The target is a DUF3303 domain-containing protein from Paenibacillus.

Target sequence: MYACMMEYRIEDKHREEYLDWLRQLAETHPQAILYEGTDQHGLFVEVWPASTAEEAQRIQDAARAGAAPWRELTVWTGGKINAWSFRRLT

Starting nanobody, numbered sequentially along the chain: QVQLVESGGGLVQPGGSLRLSCAASGFTFDDFTMYWVRQAPGKGPEWLSHMRFKGNTKKYTDSVKGRFTISRDNAKNTLYLQMNSLKPDDTAVYYCVADPFEEIGLSYWGQGTQVTVSS

Folding the sequences together gives this model.
Amino acid sequence: MYACMMEYRIEDKHREEYLDWLRQLAETHPQAILYEGTDQHGLFVEVWPASTAEEAQRIQDAARAGAAPWRELTVWTGGKINAWSFRRLT
Amino acid sequence: QVQLVESGGGLVQPGGSLRLSCAASGFTFDDFTMYWVRQAPGKGPEWLSHMRFKGNTKKYTDSVKGRFTISRDNAKNTLYLQMNSLKPDDTAVYYCVADPFEEIGLSYWGQGTQVTVSS
């Protein structure tokens, strides 16, 4: 079991549109686990489960490149999307 | 097969207007976010505007805000960019880009249409 984890910041001026995009993301990819930071304003985290290391890497590469579905997200984040791949230990 | 074909480019004087069209086939707009992107000689691609068809969102980069208007005709599967008050700095190849929400990492690009703004 693997995952790709990504984080980014959304300024308040983009929040309404971002949440609308996030809703569509959740509908289309219900496996993604989506979080908003409670300690840092405007911080968001996406956790994408993956069956293989290769799948997690493909998700990481797409997010870092601003490919679909994350291209619209690059507009709001100014291209500052951090992404990493992980192997589950438990 | 997804195809995107841009048209409507050409030569125009500063202050002029052009309307670009992007005819799409092989998909319907419901599942895609559509973009206008331009590339000037010797520069990287610049995002200009996009339109998400669910939620009816329209967005513009600051350099074109107030001058360019994105719109769509879903019955014709066609995306438009109305460009007013054109400046020499707007000279570029203009591309239509389609990003599917369901297919991670895929993007479809048209061949581009040249816009030249010159006295």

All structures here are computed, and the binding outcomes are predictions drawn from them rather than measurements.

What happens when the binder's glycine 105, in CDR3, changes to proline?

Prediction: A large predicted loss. Gly105 makes a backbone-to-backbone hydrogen bond with Ala68 in a target loop, and the mutant has no reliable pose. Proline lacks an amide hydrogen and restricts the backbone, either of which could break that pairing.

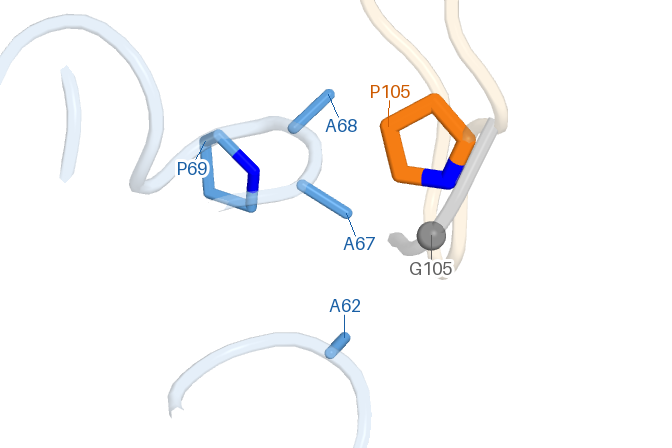
Glycine 105 to proline, overlaid on the lead's pose near target Ala67, Ala68 and Pro69, with the old side chain gray, the new one orange and target residues blue. These views use one predicted model apiece and draw its polar contacts as dashes; the description keeps to bonds found in a majority of the models.

How does the binder fare with two CDR3 changes, glutamate 102 to leucine and isoleucine 104 to methionine?

Prediction: Predicted affinity falls. Glu102 rests against target Thr28, while Ile104 meets target His29, Trp48 and Trp70. The mutant's placement is uncertain. Flexible methionine may fit that aromatic patch less well than branched isoleucine, but either change could be responsible.

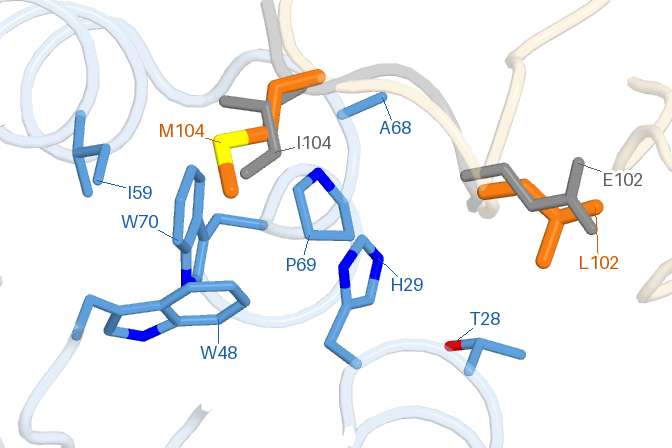
Glutamate 102 to leucine and isoleucine 104 to methionine, with target Thr28, His29, Trp48 and Trp70.

What about tyrosine 35 to leucine in CDR1, with phenylalanine 101 to leucine in CDR3?

Prediction: The calculation disfavors the pair. Tyr35 lies against target Arg71 and hydrogen-bonds to the backbone of target Glu72. Phe101 contacts the target's Trp21, Gln24, Leu25, Thr28 and Pro69. No dependable pose emerges, perhaps because leucine offers less surface than either ring.

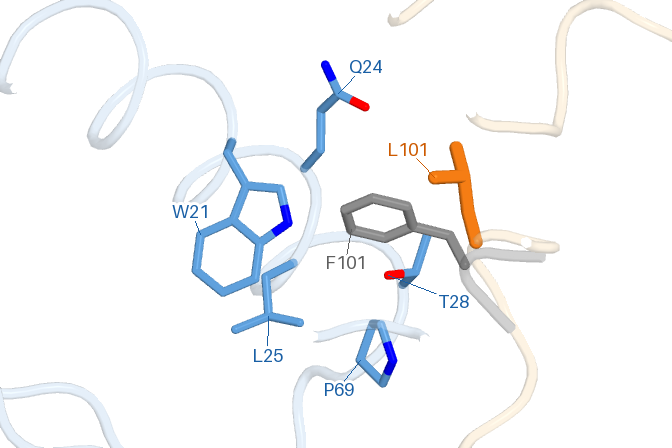
Phenylalanine 101 to leucine, with target Trp21, Gln24, Leu25, Thr28 and Pro69.

What follows from glutamate 102 to phenylalanine together with glycine 105 to leucine?

Prediction: This mutant is predicted to destabilize the complex greatly. With no trustworthy pose, the original contacts with target Thr28 and Ala68 cannot be followed. Leucine may be too bulky where the two backbones meet, though the changes are not tested separately.

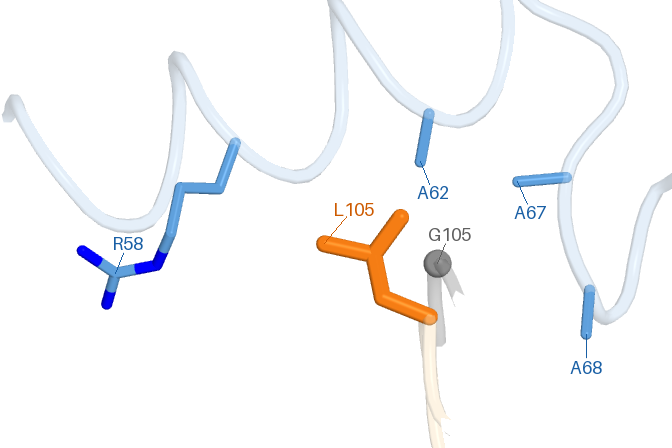
Glycine 105 to leucine, with target Arg58, Ala62, Ala67 and Ala68.

What does arginine 52 to glutamate do in CDR2?

Prediction: Predicted affinity falls sharply. Arg52 forms salt bridges with target Asp20 and Glu72 and leans on target Trp21. The mutant cannot be placed with confidence. Reversing the charge between these acidic residues probably turns attraction into repulsion.

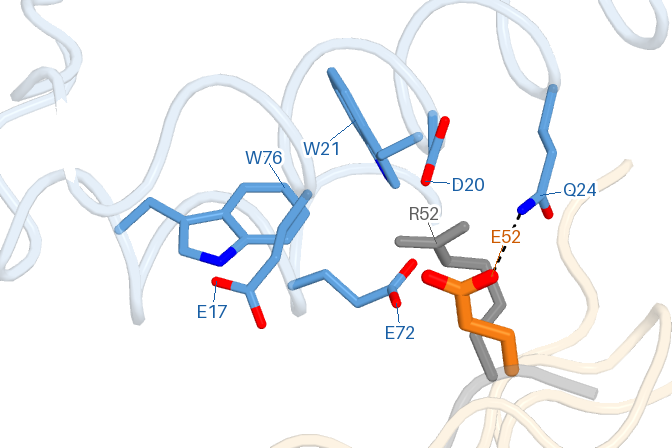
Arginine 52 to glutamate, with target Glu17, Asp20, Trp21 and Glu72.

How does a mutant combining arginine 52 to threonine, lysine 59 to arginine and phenylalanine 101 to leucine compare?

Prediction: It is strongly disfavored by the calculation. Lys59, in CDR2, pairs with target Glu17, and arginine keeps the charge needed for that. However, Thr52 cannot replace Arg52's salt bridges, and Leu101 lacks the ring that meets target Trp21. These are the likelier causes, though the pose is too uncertain to confirm them.

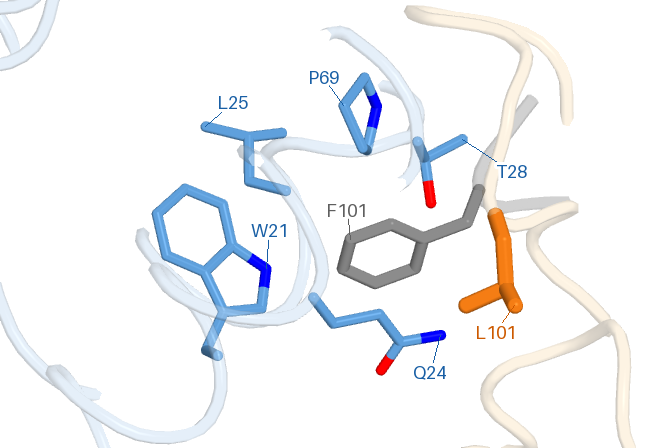
Phenylalanine 101 to leucine, overlaid on the lead's pose beside target Trp21, Leu25 and Pro69.

What comes of arginine 52 to asparagine, isoleucine 104 to leucine and serine 107 to tyrosine?

Prediction: The predicted loss is large. The charge facing target Asp20 and Glu72 disappears, the side chain against target Trp70 changes shape, and a bulky ring replaces CDR3's Ser107, which hydrogen-bonds to target Arg71. No clear binding mode remains, and any of these could contribute.

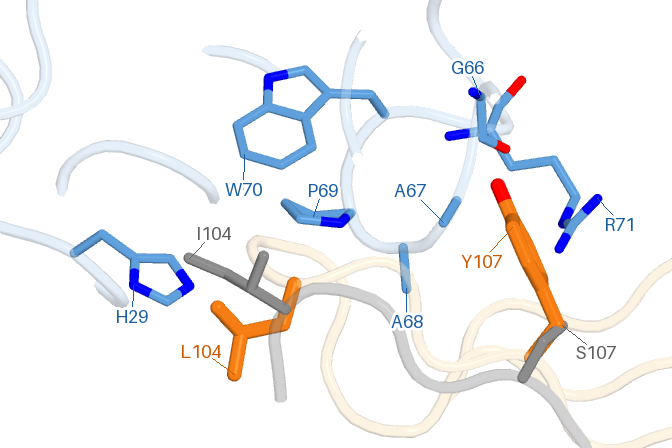
Isoleucine 104 to leucine and serine 107 to tyrosine, overlaid on the lead's pose near target His29, Trp70 and Arg71.

What is the effect of arginine 52 to leucine alone?

Prediction: Predicted affinity drops steeply. Leucine could in principle touch target Trp21, but it cannot form salt bridges with target Asp20 and Glu72, and the mutant finds no convincing pose. Since both a neutral and an acidic replacement do badly alone, the binder probably needs arginine's charge and reach here.

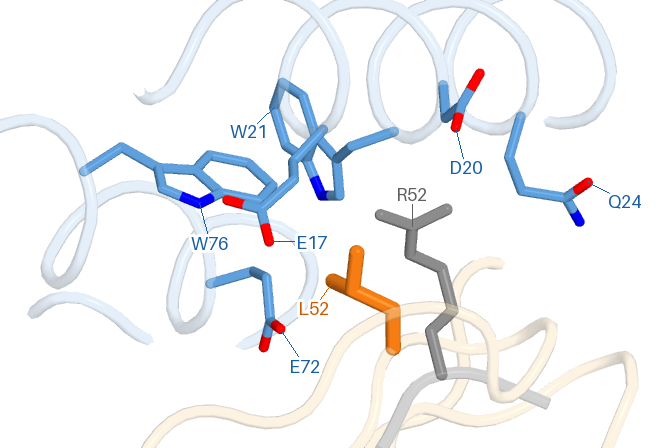
Arginine 52 to leucine, with target Asp20, Trp21, Gln24 and Glu72.

How does CDR3 respond to aspartate 99 to tryptophan, phenylalanine 101 to valine and isoleucine 104 to proline?

Prediction: The calculation disfavors this mutant heavily. Asp99 touches target Ala68 and forms a salt bridge with target Arg71, which tryptophan cannot do. Valine shrinks the side chain facing target Trp21, and proline constrains the loop beside target Trp70. The pose is unreliable, and the effects cannot be separated.

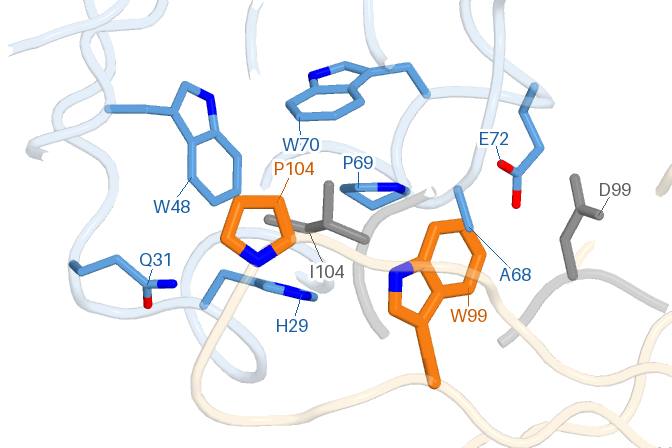
Isoleucine 104 to proline and aspartate 99 to tryptophan, with target Trp48, Ala68, Pro69 and Trp70.

What happens with tyrosine 35 to phenylalanine?

Prediction: Predicted affinity is essentially unchanged, and the starting design remains the current lead. Phe35 gives up the hydrogen bond to target Glu72 but packs against target Arg71 and Glu72. Elsewhere, binder Arg52 loses its salt bridge to target Asp20, and binder Lys54 leaves target Gln24. The hydroxyl at position 35 appears dispensable.

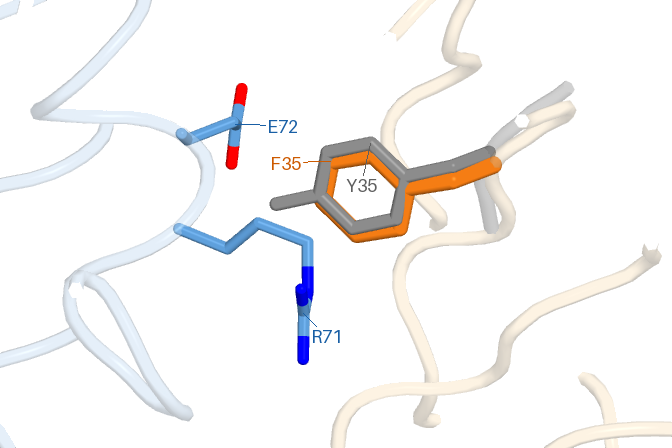
Tyrosine 35 to phenylalanine, with target Arg71 and Glu72.

What about threonine 57 to lysine in CDR2, with phenylalanine 101 to tryptophan and glycine 105 to alanine?

Prediction: A predicted gain, so all three changes enter the current lead. Trp101 keeps the contacts with target Trp21, Gln24, Leu25 and Pro69 and the backbone hydrogen bond to target His29, though it leaves target Thr28. Ala105 preserves the backbone pairing with target Ala68. Thr57 only grazes target Glu17, Asp20 and Glu72, and Lys57 makes no lasting contact.

Binder Phe53 now touches and hydrogen-bonds to target Gln24. Meanwhile, binder Tyr35 loses its hydrogen bond, and binder Lys54 and Asp99 lose some packing. The larger ring may fill its site better, and lysine may suit the acidic surroundings, but no single change can take the credit.

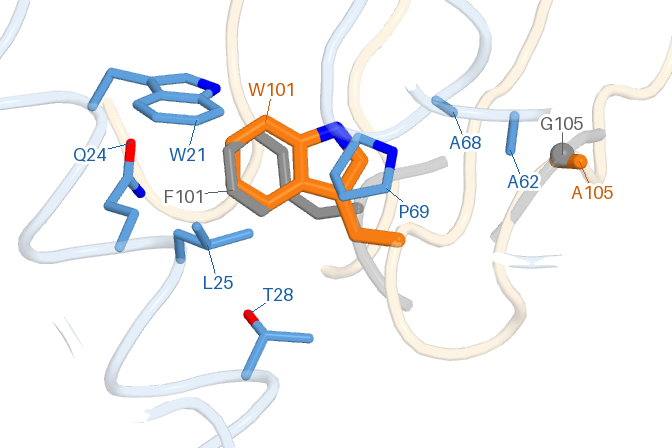
Phenylalanine 101 to tryptophan and glycine 105 to alanine, with target Trp21, Leu25, Ala68 and Pro69.

How does serine 107 to aspartate affect the current lead?

Prediction: Predicted affinity falls. Ser107's hydrogen bond to target Arg71 becomes a salt bridge, so the contacts alone do not explain the result. Binder Asp99 already pairs with that arginine, and another acid may cost more in repulsion and lost hydration than it returns.

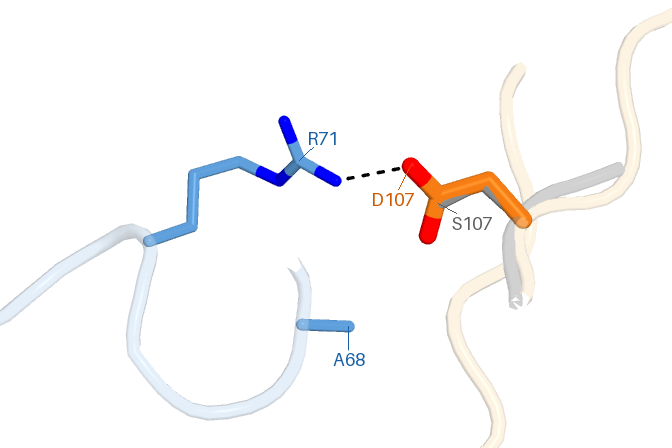
Serine 107 to aspartate, with target Ala68 and Arg71.

What follows from phenylalanine 53 to tryptophan in CDR2, with tryptophan 101 to isoleucine?

Prediction: The pair is predicted to destabilize the complex. Position 53 trades its packing and backbone hydrogen bond at target Gln24 for contact with target Thr28. Ile101 also rests on Thr28, abandoning the target's Trp21, Gln24, Leu25, His29 and Pro69. A new backbone hydrogen bond from binder Ile104 to target Arg58 apparently cannot compensate.

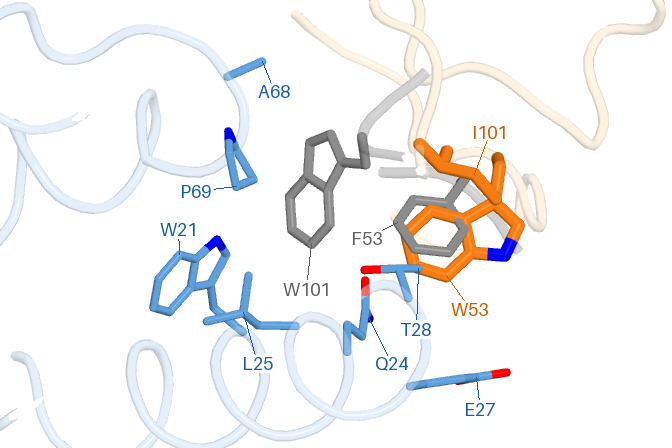
Tryptophan 101 to isoleucine and phenylalanine 53 to tryptophan, with target Trp21, Gln24, Leu25 and Thr28.

And if tryptophan 101 to isoleucine is paired with alanine 105 to glycine?

Prediction: The result is a large predicted loss. Gly105 keeps the backbone bond to target Ala68, and Ile101 keeps the one to target His29, but its side chain packs only against target Thr28. Binder Arg52 and Phe53 lose hydrogen bonds to target Gln24. Every mutant with an aliphatic residue at 101 has fared worse, suggesting a need for a ring, although each carries other changes.

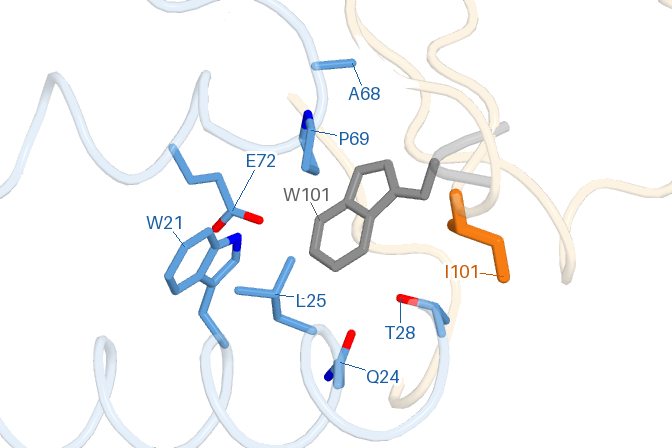
Tryptophan 101 to isoleucine, with target Trp21, Leu25, Thr28 and Pro69.

What do aspartate 99 to glycine and isoleucine 104 to alanine do together?

Prediction: They are strongly disfavored by the calculation. In the current lead, Asp99 pairs with target Arg71, and Ile104 sits against target Trp48, Ile59 and Trp70. Trimming both side chains presumably removes a salt bridge and much hydrophobic packing, and the mutant has no well-defined pose.

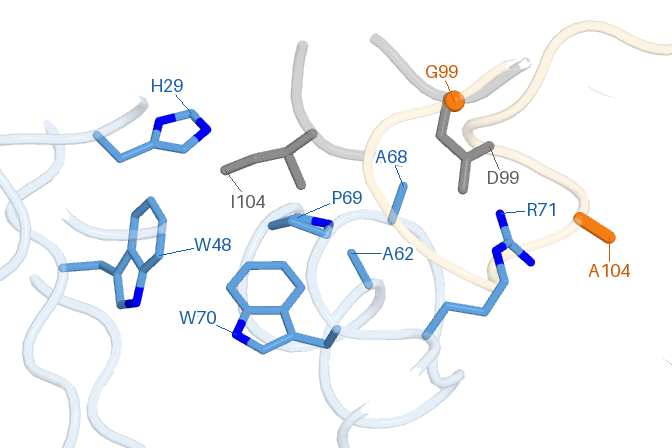
Isoleucine 104 to alanine and aspartate 99 to glycine, overlaid on the lead's pose near target Trp48, Trp70 and Arg71.

How does the binder fare with proline 100 to aspartate in CDR3?

Prediction: Predicted affinity rises, and this mutant becomes the current lead. Pro100 has no consistent target contact, and Asp100 only brushes target Ala68 and Pro69. Binder Lys54 gains a salt bridge to target Glu27 and binder Lys59 packs against target Glu17, while binder Phe53 releases target Gln24. The benefit is probably indirect, perhaps because the loop settles differently without proline.

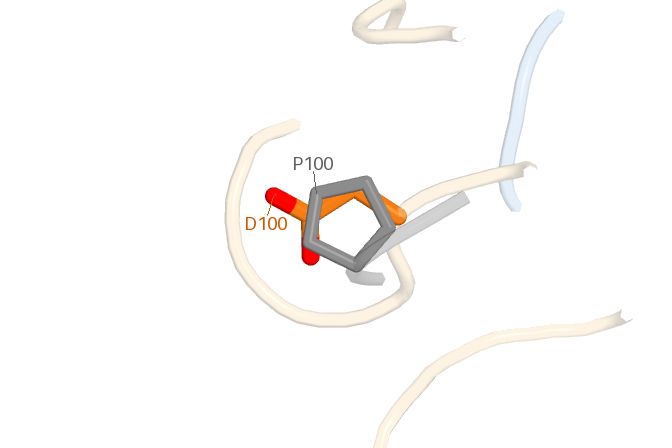
Proline 100 to aspartate, with no target residue near enough to draw.

What comes of glycine 55 to threonine and asparagine 56 to glycine in CDR2?

Prediction: The calculation favors the pair, and both changes join the current lead. Neither original residue holds a steady contact, nor does Gly56, and Thr55 just skims target Gln24. Binder Phe53 regains its packing and hydrogen bond at Gln24, while binder Lys54 loses its bridge to target Glu27. Moving the glycine may ease the turn, but the contacts give no clear explanation.

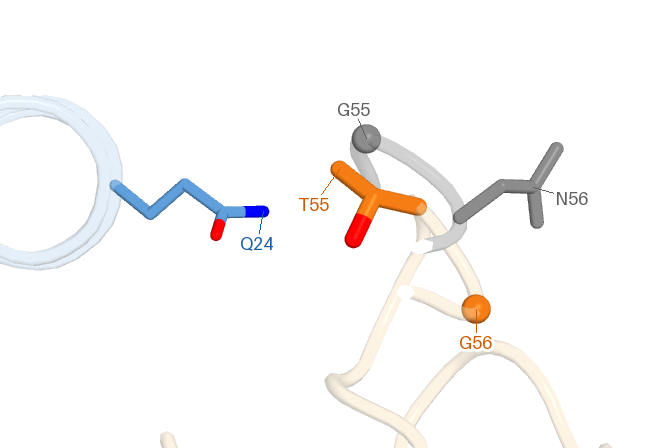
Glycine 55 to threonine and asparagine 56 to glycine, with target Gln24.

What is the effect of phenylalanine 53 to leucine with glutamate 102 to phenylalanine?

Prediction: These changes are predicted to stabilize the complex, and both are kept. Glu102 makes only faint contact with target Thr28 and His29, whereas Phe102 packs against Thr28 and forms a backbone hydrogen bond to His29. Leu53 gives up target Gln24, but binder Lys54 now lies against it and again pairs with target Glu27. Either change may contribute. Phe102 also appears in the disfavored mutant carrying Leu105, which suggests that the leucine is the problem there, although the backgrounds differ.

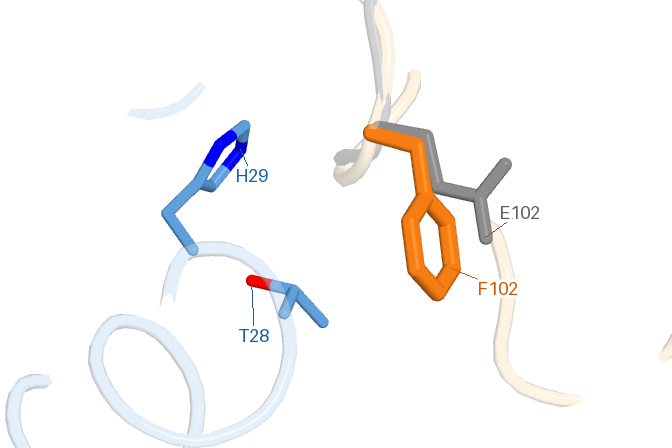
Glutamate 102 to phenylalanine, with target Thr28 and His29.

This last mutant is the best design overall, with a confidently modelled interface and a large predicted gain over the start. It carries Leu53, Thr55, Gly56, Lys57, Asp100, Trp101, Phe102 and Ala105.

Final sequence: QVQLVESGGGLVQPGGSLRLSCAASGFTFDDFTMYWVRQAPGKGPEWLSHMRLKTGKKKYTDSVKGRFTISRDNAKNTLYLQMNSLKPDDTAVYYCVADDWFEIALSYWGQGTQVTVSS

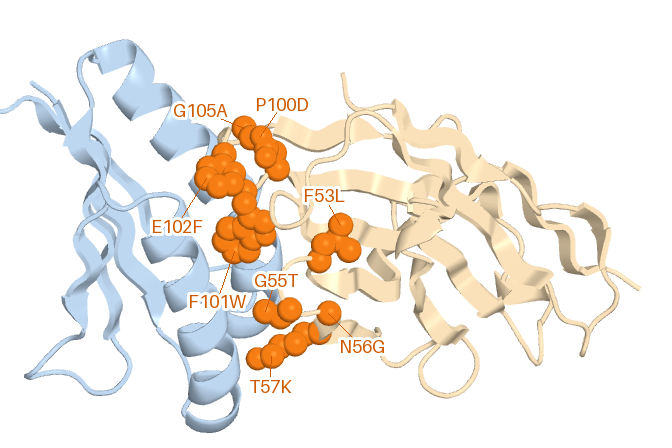
The final complex, with the target pale blue, the binder pale orange and side chains that differ from the start as orange spheres.

Against this target, the predictions favor a positively charged CDR2 facing acidic helical residues. The clearest requirement is binder Arg52, which bridges target Asp20 and Glu72. In the final model, binder Lys54, Lys57 and Lys59 pair with target Glu27, Asp20 and Glu17, respectively, and binder His50 hydrogen-bonds to target Glu72.

In CDR3, they favor a large aromatic at 101 against target Trp21, Leu25 and Pro69, phenylalanine at 102 on target Thr28, and isoleucine at 104 against target Trp48, Ile59 and Trp70. Position 105 suits a small residue whose backbone can pair with target Ala68. Around target Arg71, the favored arrangement is binder Asp99 and neutral Ser107, with rings from position 35 and framework Trp47. Loop positions with little direct contact, such as 55, 56 and 100, are also worth varying.

The predictions argue against removing the positive charge at 52, placing proline at 105 or adding an acid at 107. Less certainly, because the changes come in combinations, they also disfavor an aliphatic residue at 101, a bulky one at 105, and replacement of Asp99 or Ile104.